Mutating a minibinder against a DUF1203 protein

The target is a DUF1203 domain-containing protein from Pseudomonadota.

Target sequence: MSFQISALEGRQFAPLFRMPKDELAGHLATRCTATTKPGFPCRVSLVDAEVGDQLVLLNYMHQGIASPYRASHAIYIRQGVEQARPAVNEVPELFRFRILSSRAFDADGIMVTADLCDGKELEILLERQLGLARVAYIHIHYAKFGCYAARADRV

Starting minibinder: GVRVDVTSSKNLHRRLMRQLRENPDETVFFIITNKYILNVGEVESILRSRGYKIKSEFTDKEYTVIVD

The predicted pose of the binder on its target:
């Protein structure tokens, strides 16, 4: 089953980088600087930030559908980066050295199945989950902290 | 096309679905200004979860999520 991974569009986050600290907190966000690589995976570029890069960490509603699985998680956004556009069946390199939680949902936002995998095996897991007729889309999370990473769709 | 300002997250899922049901033959433009920036992810995730194909357009002051 062919899949495509989608990154977040970065321009929605640009105003956060101009806000004073107290206003930023009102958006459930804080500013930080990357201190390691890997360690600060951006959801827009789908590349780990470089040491010294400016980021915002914010609570982001990645699953807004009215279901028991309505959810938000903390995500890192690098300032001024281009949105990643993975090709069909392409897995971004940053996933390949992490443990991932792949969460498959139906069109009503009910979790159908979920599995953990080594990121080197993500292609196989996505193909299996998207092969299930009930599955409408997948959310990929980093298993360690549990945060939303990206979305995958059948193509 | 139908222009809809998204100014709150309250009952957002129901409100988006209502607009699409009430305008089945129209392009619907969901407009989000900078002061409601947290709504962008919620709007997109709801629409994509329901199987809509969306396009997003961005300016300095507003985000538009488009459903054809």
């Amino acid at each position: 089953m062919s899949f495509q991974i989608s990154a977040l569009e970065g321009r929605q986050f640009a105003p956060l980088f101009r806000m004073p600290k107290d206003e930023l907190a009102g958006h459930l966000a804080t500013r930080c600087t990357a201190t390691t690589k890997p360690g600060f995976p951006c959801r827009v570029s789908l590349v780990d930030a470089e040491v010294g890069d400016q980021l915002v960490l914010l609570n982001y509603m990645h699953q807004g559908i009215a279901s028991p699985y309505r959810a938000s998680h903390a995500i890192y956004i690098r300032q001024g980066v281009e949105q990643a556009r993975p090709a069909v069946n392409e897995v971004p390199e940053l996933f390949r050295f992490r443990i991932l939680s792949s969460r498959a949902f139906d069109a009503d936002g009910i979790m159908v199945t979920a599995d953990l995998c080594d990121g080197k095996e993500l292609e196989i897991l996505l193909e299996r989950q998207l092969g299930l007729a009930r599955v409408a889309y997948i959310h990929i999370h980093y298993a360690k902290f549990g945060c939303y990473a990206a979305r995958a769709d059948r193509v | 096309g139908v222009r809809v300002d998204v100014t709150s997250s309250k009952n957002l899922h129901r409100r988006l679905m209502r607009q699409l049901r009430e305008n089945p033959d129209e392009t619907v433009f969901f407009i989000i200004t900078n002061k409601y920036i947290l709504n962008v992810g919620e709007v997109e995730s709801i629409l994509r979860s329901r199987g809509y194909k969306i396009k997003s357009e961005f300016t300095d002051k507003e985000y538009t999520v488009i459903v054809d």

Every structure and outcome here is computed, and none has been measured in a binding experiment.

What happens if binder phenylalanine 58, in the third strand, is mutated to glycine?

Prediction: Affinity falls. Phe58 lies against the target's Arg11, whereas the glycine design has no reliable placement. Glycine removes the side chain and may also loosen the strand. The starting design remains the current lead.

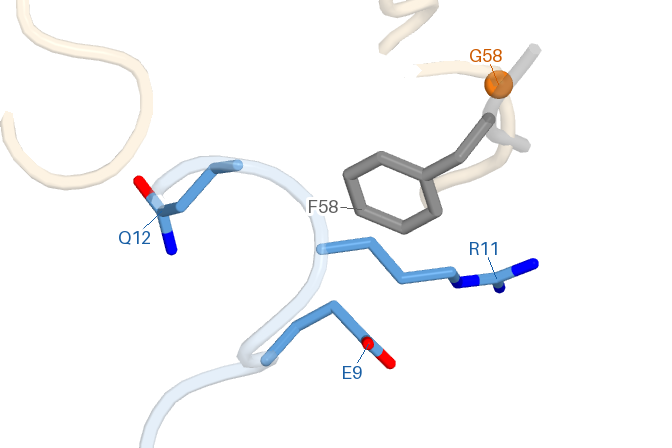
Phenylalanine 58 to glycine, overlaid on the earlier pose near Arg11 and Gln12, with the old side chain gray, the new one orange and target residues blue. Each close-up shows one of several predicted models, with close polar atoms joined by dashes; the discussion ignores those that don't recur across predictions.

What about tyrosine 63 to leucine, in the binder's fourth strand?

Prediction: Affinity decreases. Tyr63 rests on target Arg11 and Gln12, and with leucine the binding mode becomes uncertain. A broad ring may suit these long polar side chains better.

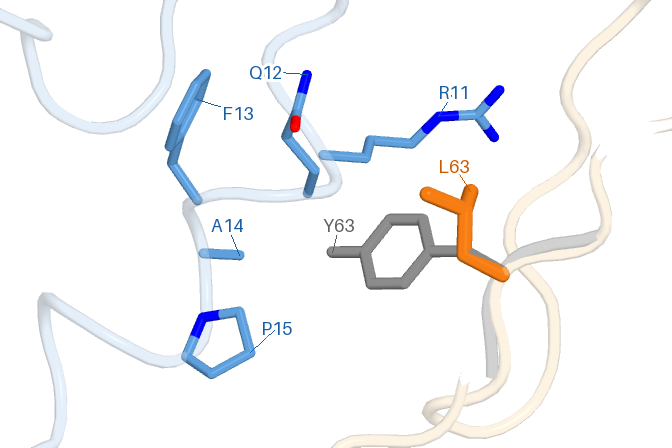
Tyrosine 63 to leucine, overlaid on the earlier pose near target Arg11 and Gln12.

How does the binder's second helix take glycine 41 to asparagine?

Prediction: This lowers affinity. Gly41 only grazes target Gln12, Tyr60 and Met61, and the mutant cannot be placed with confidence. There may be little room for a side chain.

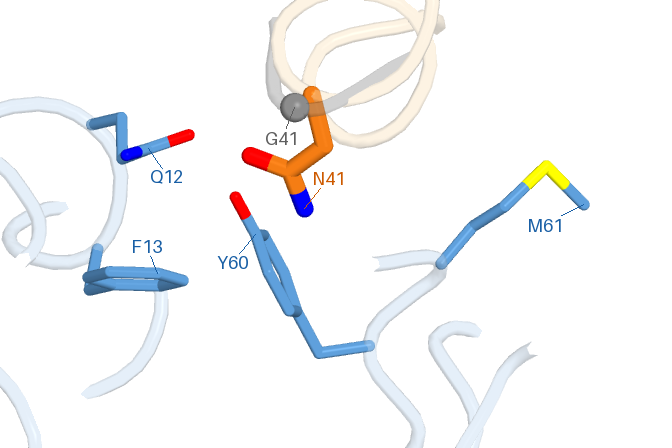
Glycine 41 to asparagine, with target Gln12, Tyr60 and Met61.

One turn along, what does serine 45 to tyrosine do?

Prediction: Affinity falls. Ser45 touches target Gln63 and hydrogen bonds to the backbone of Gly64. Tyrosine, which yields no dependable pose, is probably too bulky for so close an approach.

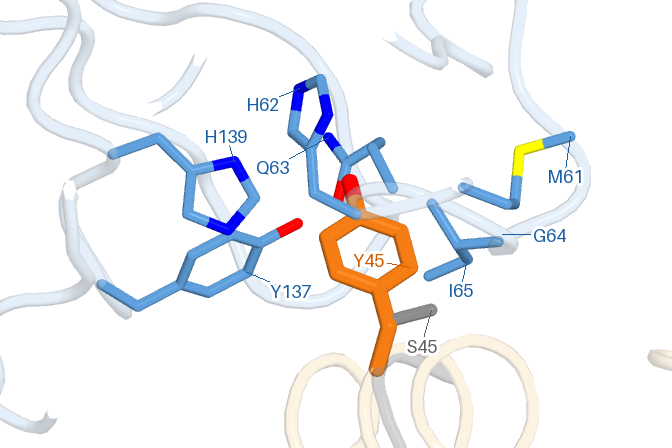
Serine 45 to tyrosine, overlaid on the earlier pose near target Gln63 and Gly64.

And serine 49 to aspartate, another turn along?

Prediction: Affinity decreases. Ser49 nestles against target Ile65 and Tyr137, hydrogen bonding to the latter. The aspartate design docks uncertainly, perhaps because a charge is costly beside these largely nonpolar groups.

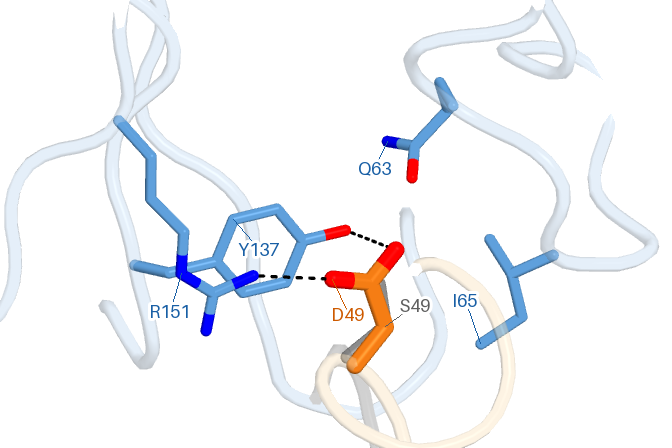
Serine 49 to aspartate, with target Ile65, Tyr137 and Arg151.

What follows from isoleucine 46 to threonine in the same helix?

Prediction: There is a fall in affinity. Ile46 covers target Gly64, and the smaller, more polar threonine may cover it less well, though its pose is too doubtful to tell.

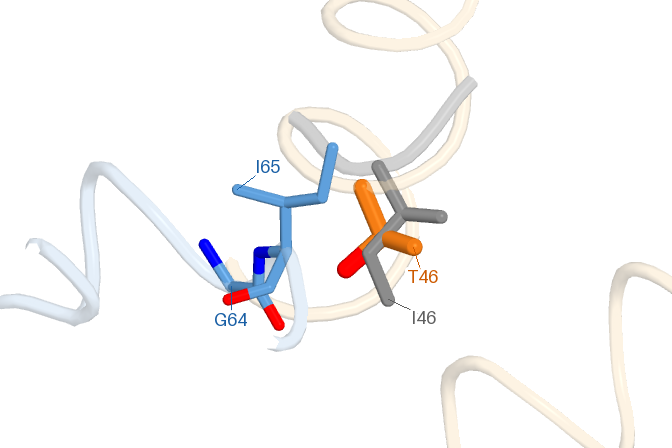
Isoleucine 46 to threonine, with target Gly64 and Ile65.

Suppose a binder charge is reversed, with arginine 50 to glutamate?

Prediction: Affinity decreases. Arg50 leans on target Ile65, hydrogen bonds to the Ala107 backbone and forms a salt bridge with Asp108. Glutamate would be expected to repel Asp108, and no clear binding mode emerges.

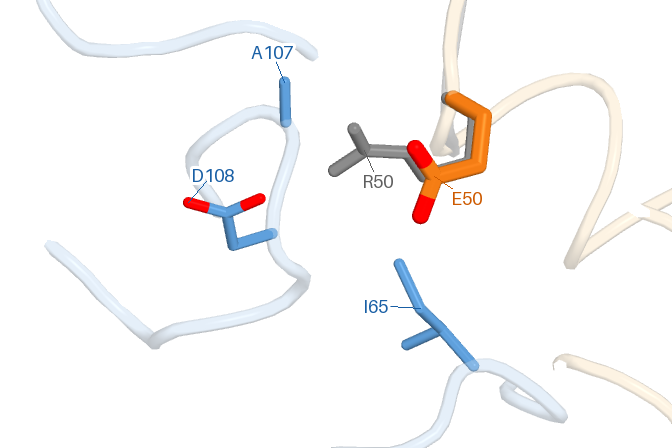
Arginine 50 to glutamate, overlaid on the earlier pose near target Ala107 and Asp108.

Does leucine 38 to isoleucine, early in the binder's second helix, matter?

Prediction: Affinity falls. Leu38 sits against target His27, while its isomer leaves the complex poorly defined. Branching nearer the backbone may disturb the fit or the helix.

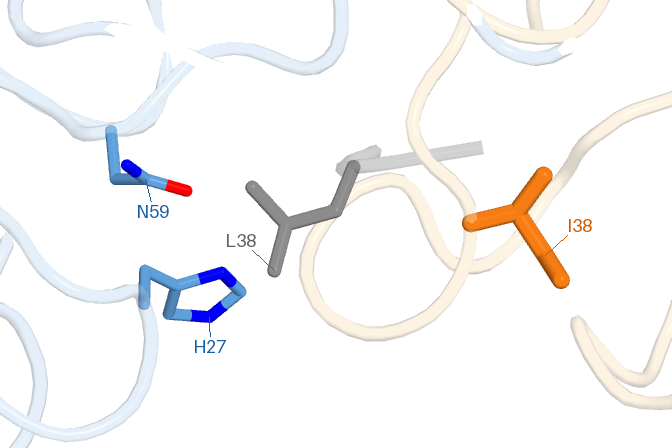
Leucine 38 to isoleucine, with target His27 and Asn59.

Next door, what does asparagine 39 to leucine do?

Prediction: Affinity rises sharply. Neither residue keeps a steady hold on the target, so contacts do not explain the gain. Leucine favors helices more than asparagine does and may stabilize the binder itself. This design becomes the current lead.

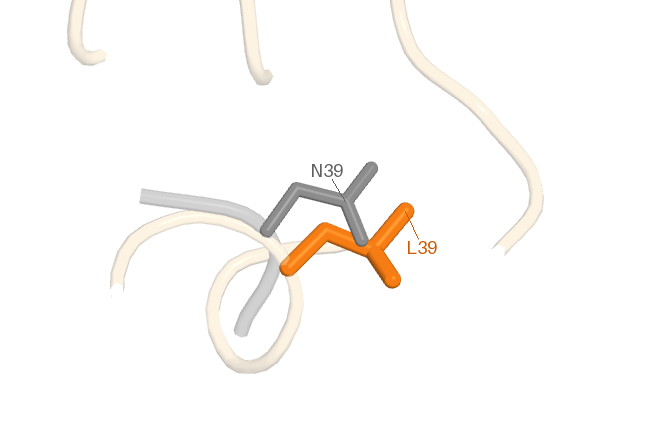
Asparagine 39 to leucine, with no target residue close enough to draw.

With Leu39 in place, how does binder phenylalanine 58 to alanine fare?

Prediction: Affinity increases. Alanine still touches target Arg11, so the ring seems unnecessary. Unlike glycine, it keeps a methyl group and restrains the backbone, although glycine was tried without Leu39, which clouds the comparison. Ala58 joins the current lead.

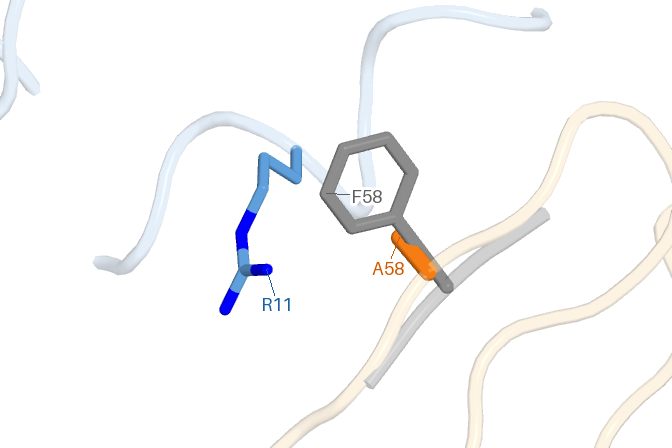
Phenylalanine 58 to alanine, with target Arg11.

What if a side chain on the second helix is shortened, with glutamate 44 to aspartate?

Prediction: Affinity rises. Glu44 brushes target Gln12 and Tyr60, whereas Asp44 has no lasting contact. No new interaction accounts for this, but the shorter side chain may relieve crowding. The current lead now carries Leu39, Ala58 and Asp44.

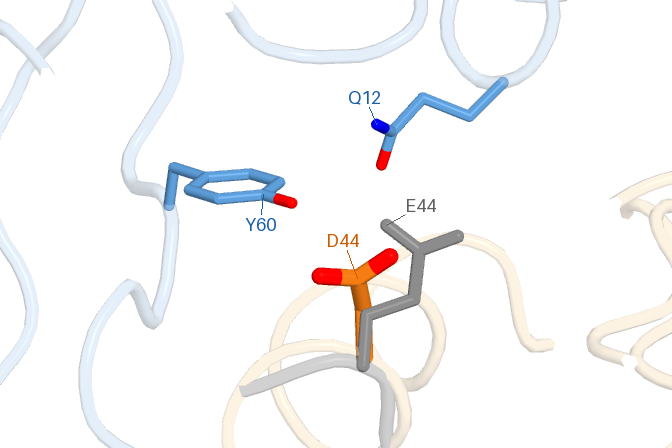
Glutamate 44 to aspartate, with target Gln12 and Tyr60.

On this background, what comes of binder glycine 41 to aspartate?

Prediction: Affinity falls steeply. Where glycine hardly touches, Asp41 presses on target Tyr60 and Met61 and hydrogen bonds to the Met61 backbone. Yet binder Ser9 loses its hydrogen bond to target Arg70, and binder Leu38 leaves target Leu28. Together with the asparagine result, this suggests that a side chain here pushes the helix out of position.

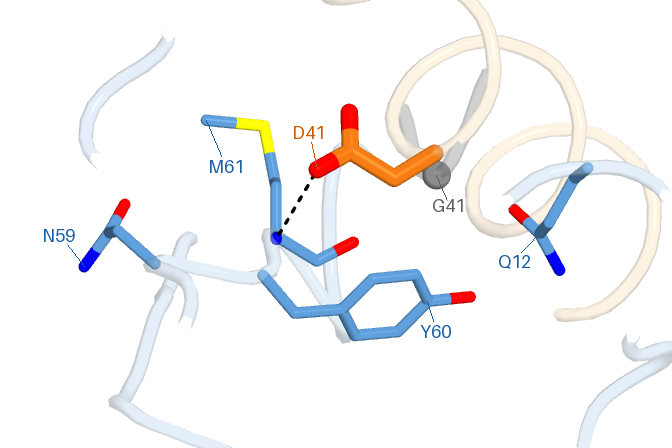
Glycine 41 to aspartate, with target Tyr60 and Met61.

What about the neighboring mutation, glutamate 42 to methionine?

Prediction: Affinity is about the same, so the current lead stays. Both residues lie against target Met61, but methionine gives up the salt bridge to Arg70, and binder Ser9 loses its bond to that arginine too. These polar links appear dispensable, or nonpolar packing makes up for them.

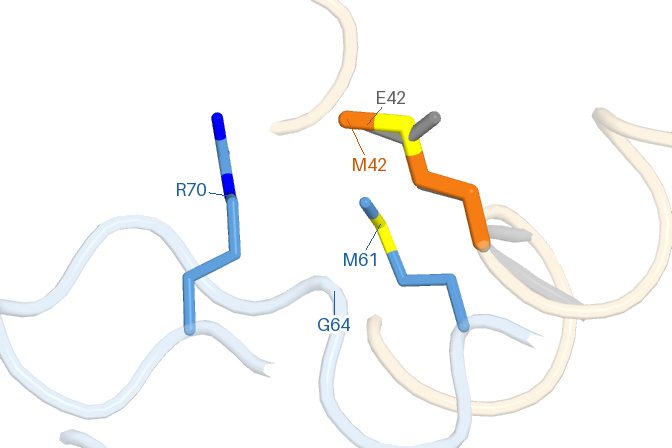
Glutamate 42 to methionine, with target Met61 and Arg70.

How does the same helix respond to valine 40 to serine?

Prediction: Affinity decreases. Serine keeps valine's contact with target Gln12 and adds a hydrogen bond, but binder Leu38 parts from target Leu28. The new bond apparently cannot repay the lost nonpolar packing.

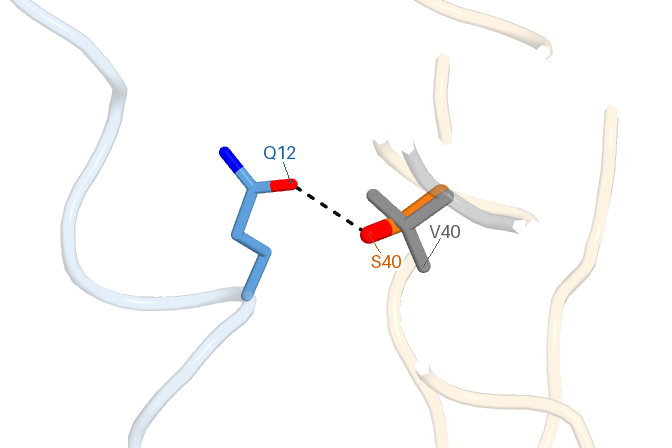
Valine 40 to serine, with target Gln12.

In the binder's first helix, what does histidine 13 to asparagine do?

Prediction: Affinity holds roughly level. Like histidine, asparagine meets target Ile65 and Ala66 and hydrogen bonds to the Ala66 backbone. It adds a bond to the Gly64 backbone, while binder Arg50 loses its bond to target Ala107, perhaps an even trade. The current lead keeps His13.

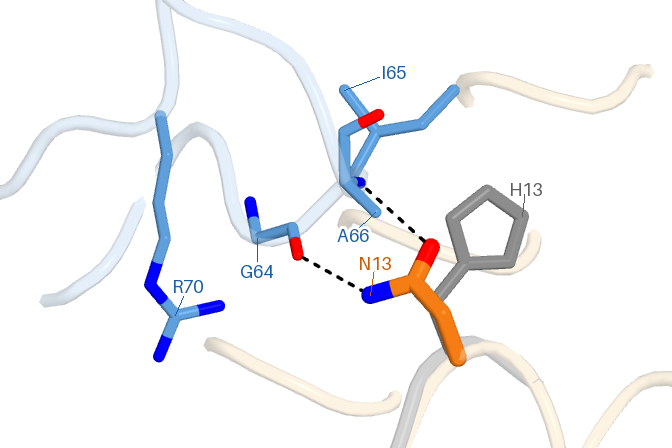
Histidine 13 to asparagine, with target Gly64, Ile65 and Ala66.

What if binder tyrosine 63 is mutated to histidine?

Prediction: Affinity falls. In the current lead, Tyr63 spans target Glu9, Arg11 and Gln12. Histidine reaches only Gln12, and binder Ala58 loses Arg11 as well. As with leucine, the replacement seems too small to cover this patch.

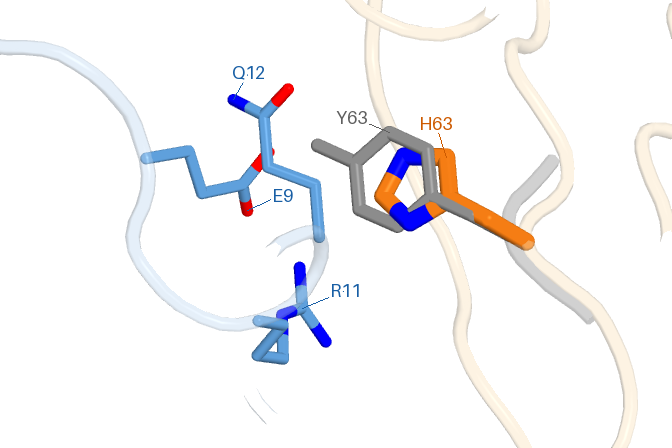
Tyrosine 63 to histidine, with target Glu9, Arg11 and Gln12.

And binder histidine 13 to glutamine?

Prediction: Affinity barely moves, leaving the current lead in place. Glutamine keeps the contact and backbone hydrogen bond with target Ala66 but lets go of Ile65, and binder Ser9 loses target Arg70. All three residues tried here bond to Ala66, which may be what counts.

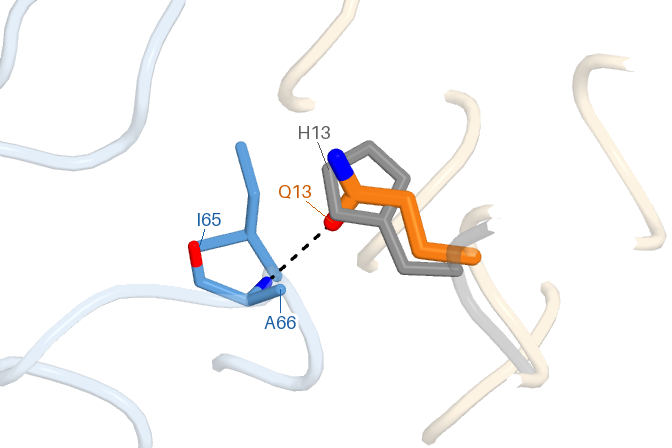
Histidine 13 to glutamine, with target Ile65 and Ala66.

The best design overall combines asparagine 39 to leucine, phenylalanine 58 to alanine and glutamate 44 to aspartate. Its predicted affinity is far above that of the start, and its interface is modelled with confidence.

Final minibinder: GVRVDVTSSKNLHRRLMRQLRENPDETVFFIITNKYILLVGEVDSILRSRGYKIKSEATDKEYTVIVD

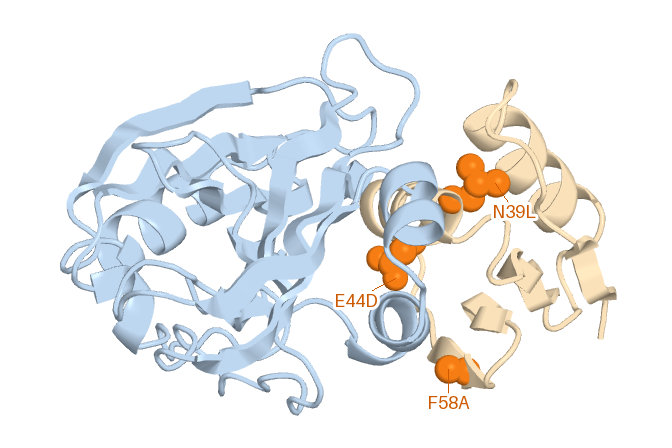
The final complex, with the target pale blue, the binder pale orange and the mutated side chains as orange spheres.

What does this target want from a binder? The predictions favor a closely fitting second helix, with leucine at 38 against target His27 and Leu28, valine at 40 against Gln12, and isoleucine at 46 over Gly64. They favor glycine at 41, small serines at 45 and 49 to bond with the Gly64 backbone and Tyr137, and arginine at 50 opposite Asp108. Beside the helix, binder Tyr63 supplies a broad ring for target Glu9, Arg11 and Gln12, while alanine suffices at 58. Leu39 and Asp44 are preferred without steady target contacts. There is latitude at binder position 13, among side chains that bond to the Ala66 backbone, and at 42, where methionine can replace glutamate.

The predictions weigh against added bulk at 41 or 45, negative charge at 49 or 50, small polar residues at 40 or 46, isoleucine at 38, glycine at 58 and smaller side chains at 63. An extra hydrogen bond is not enough when packing elsewhere is lost.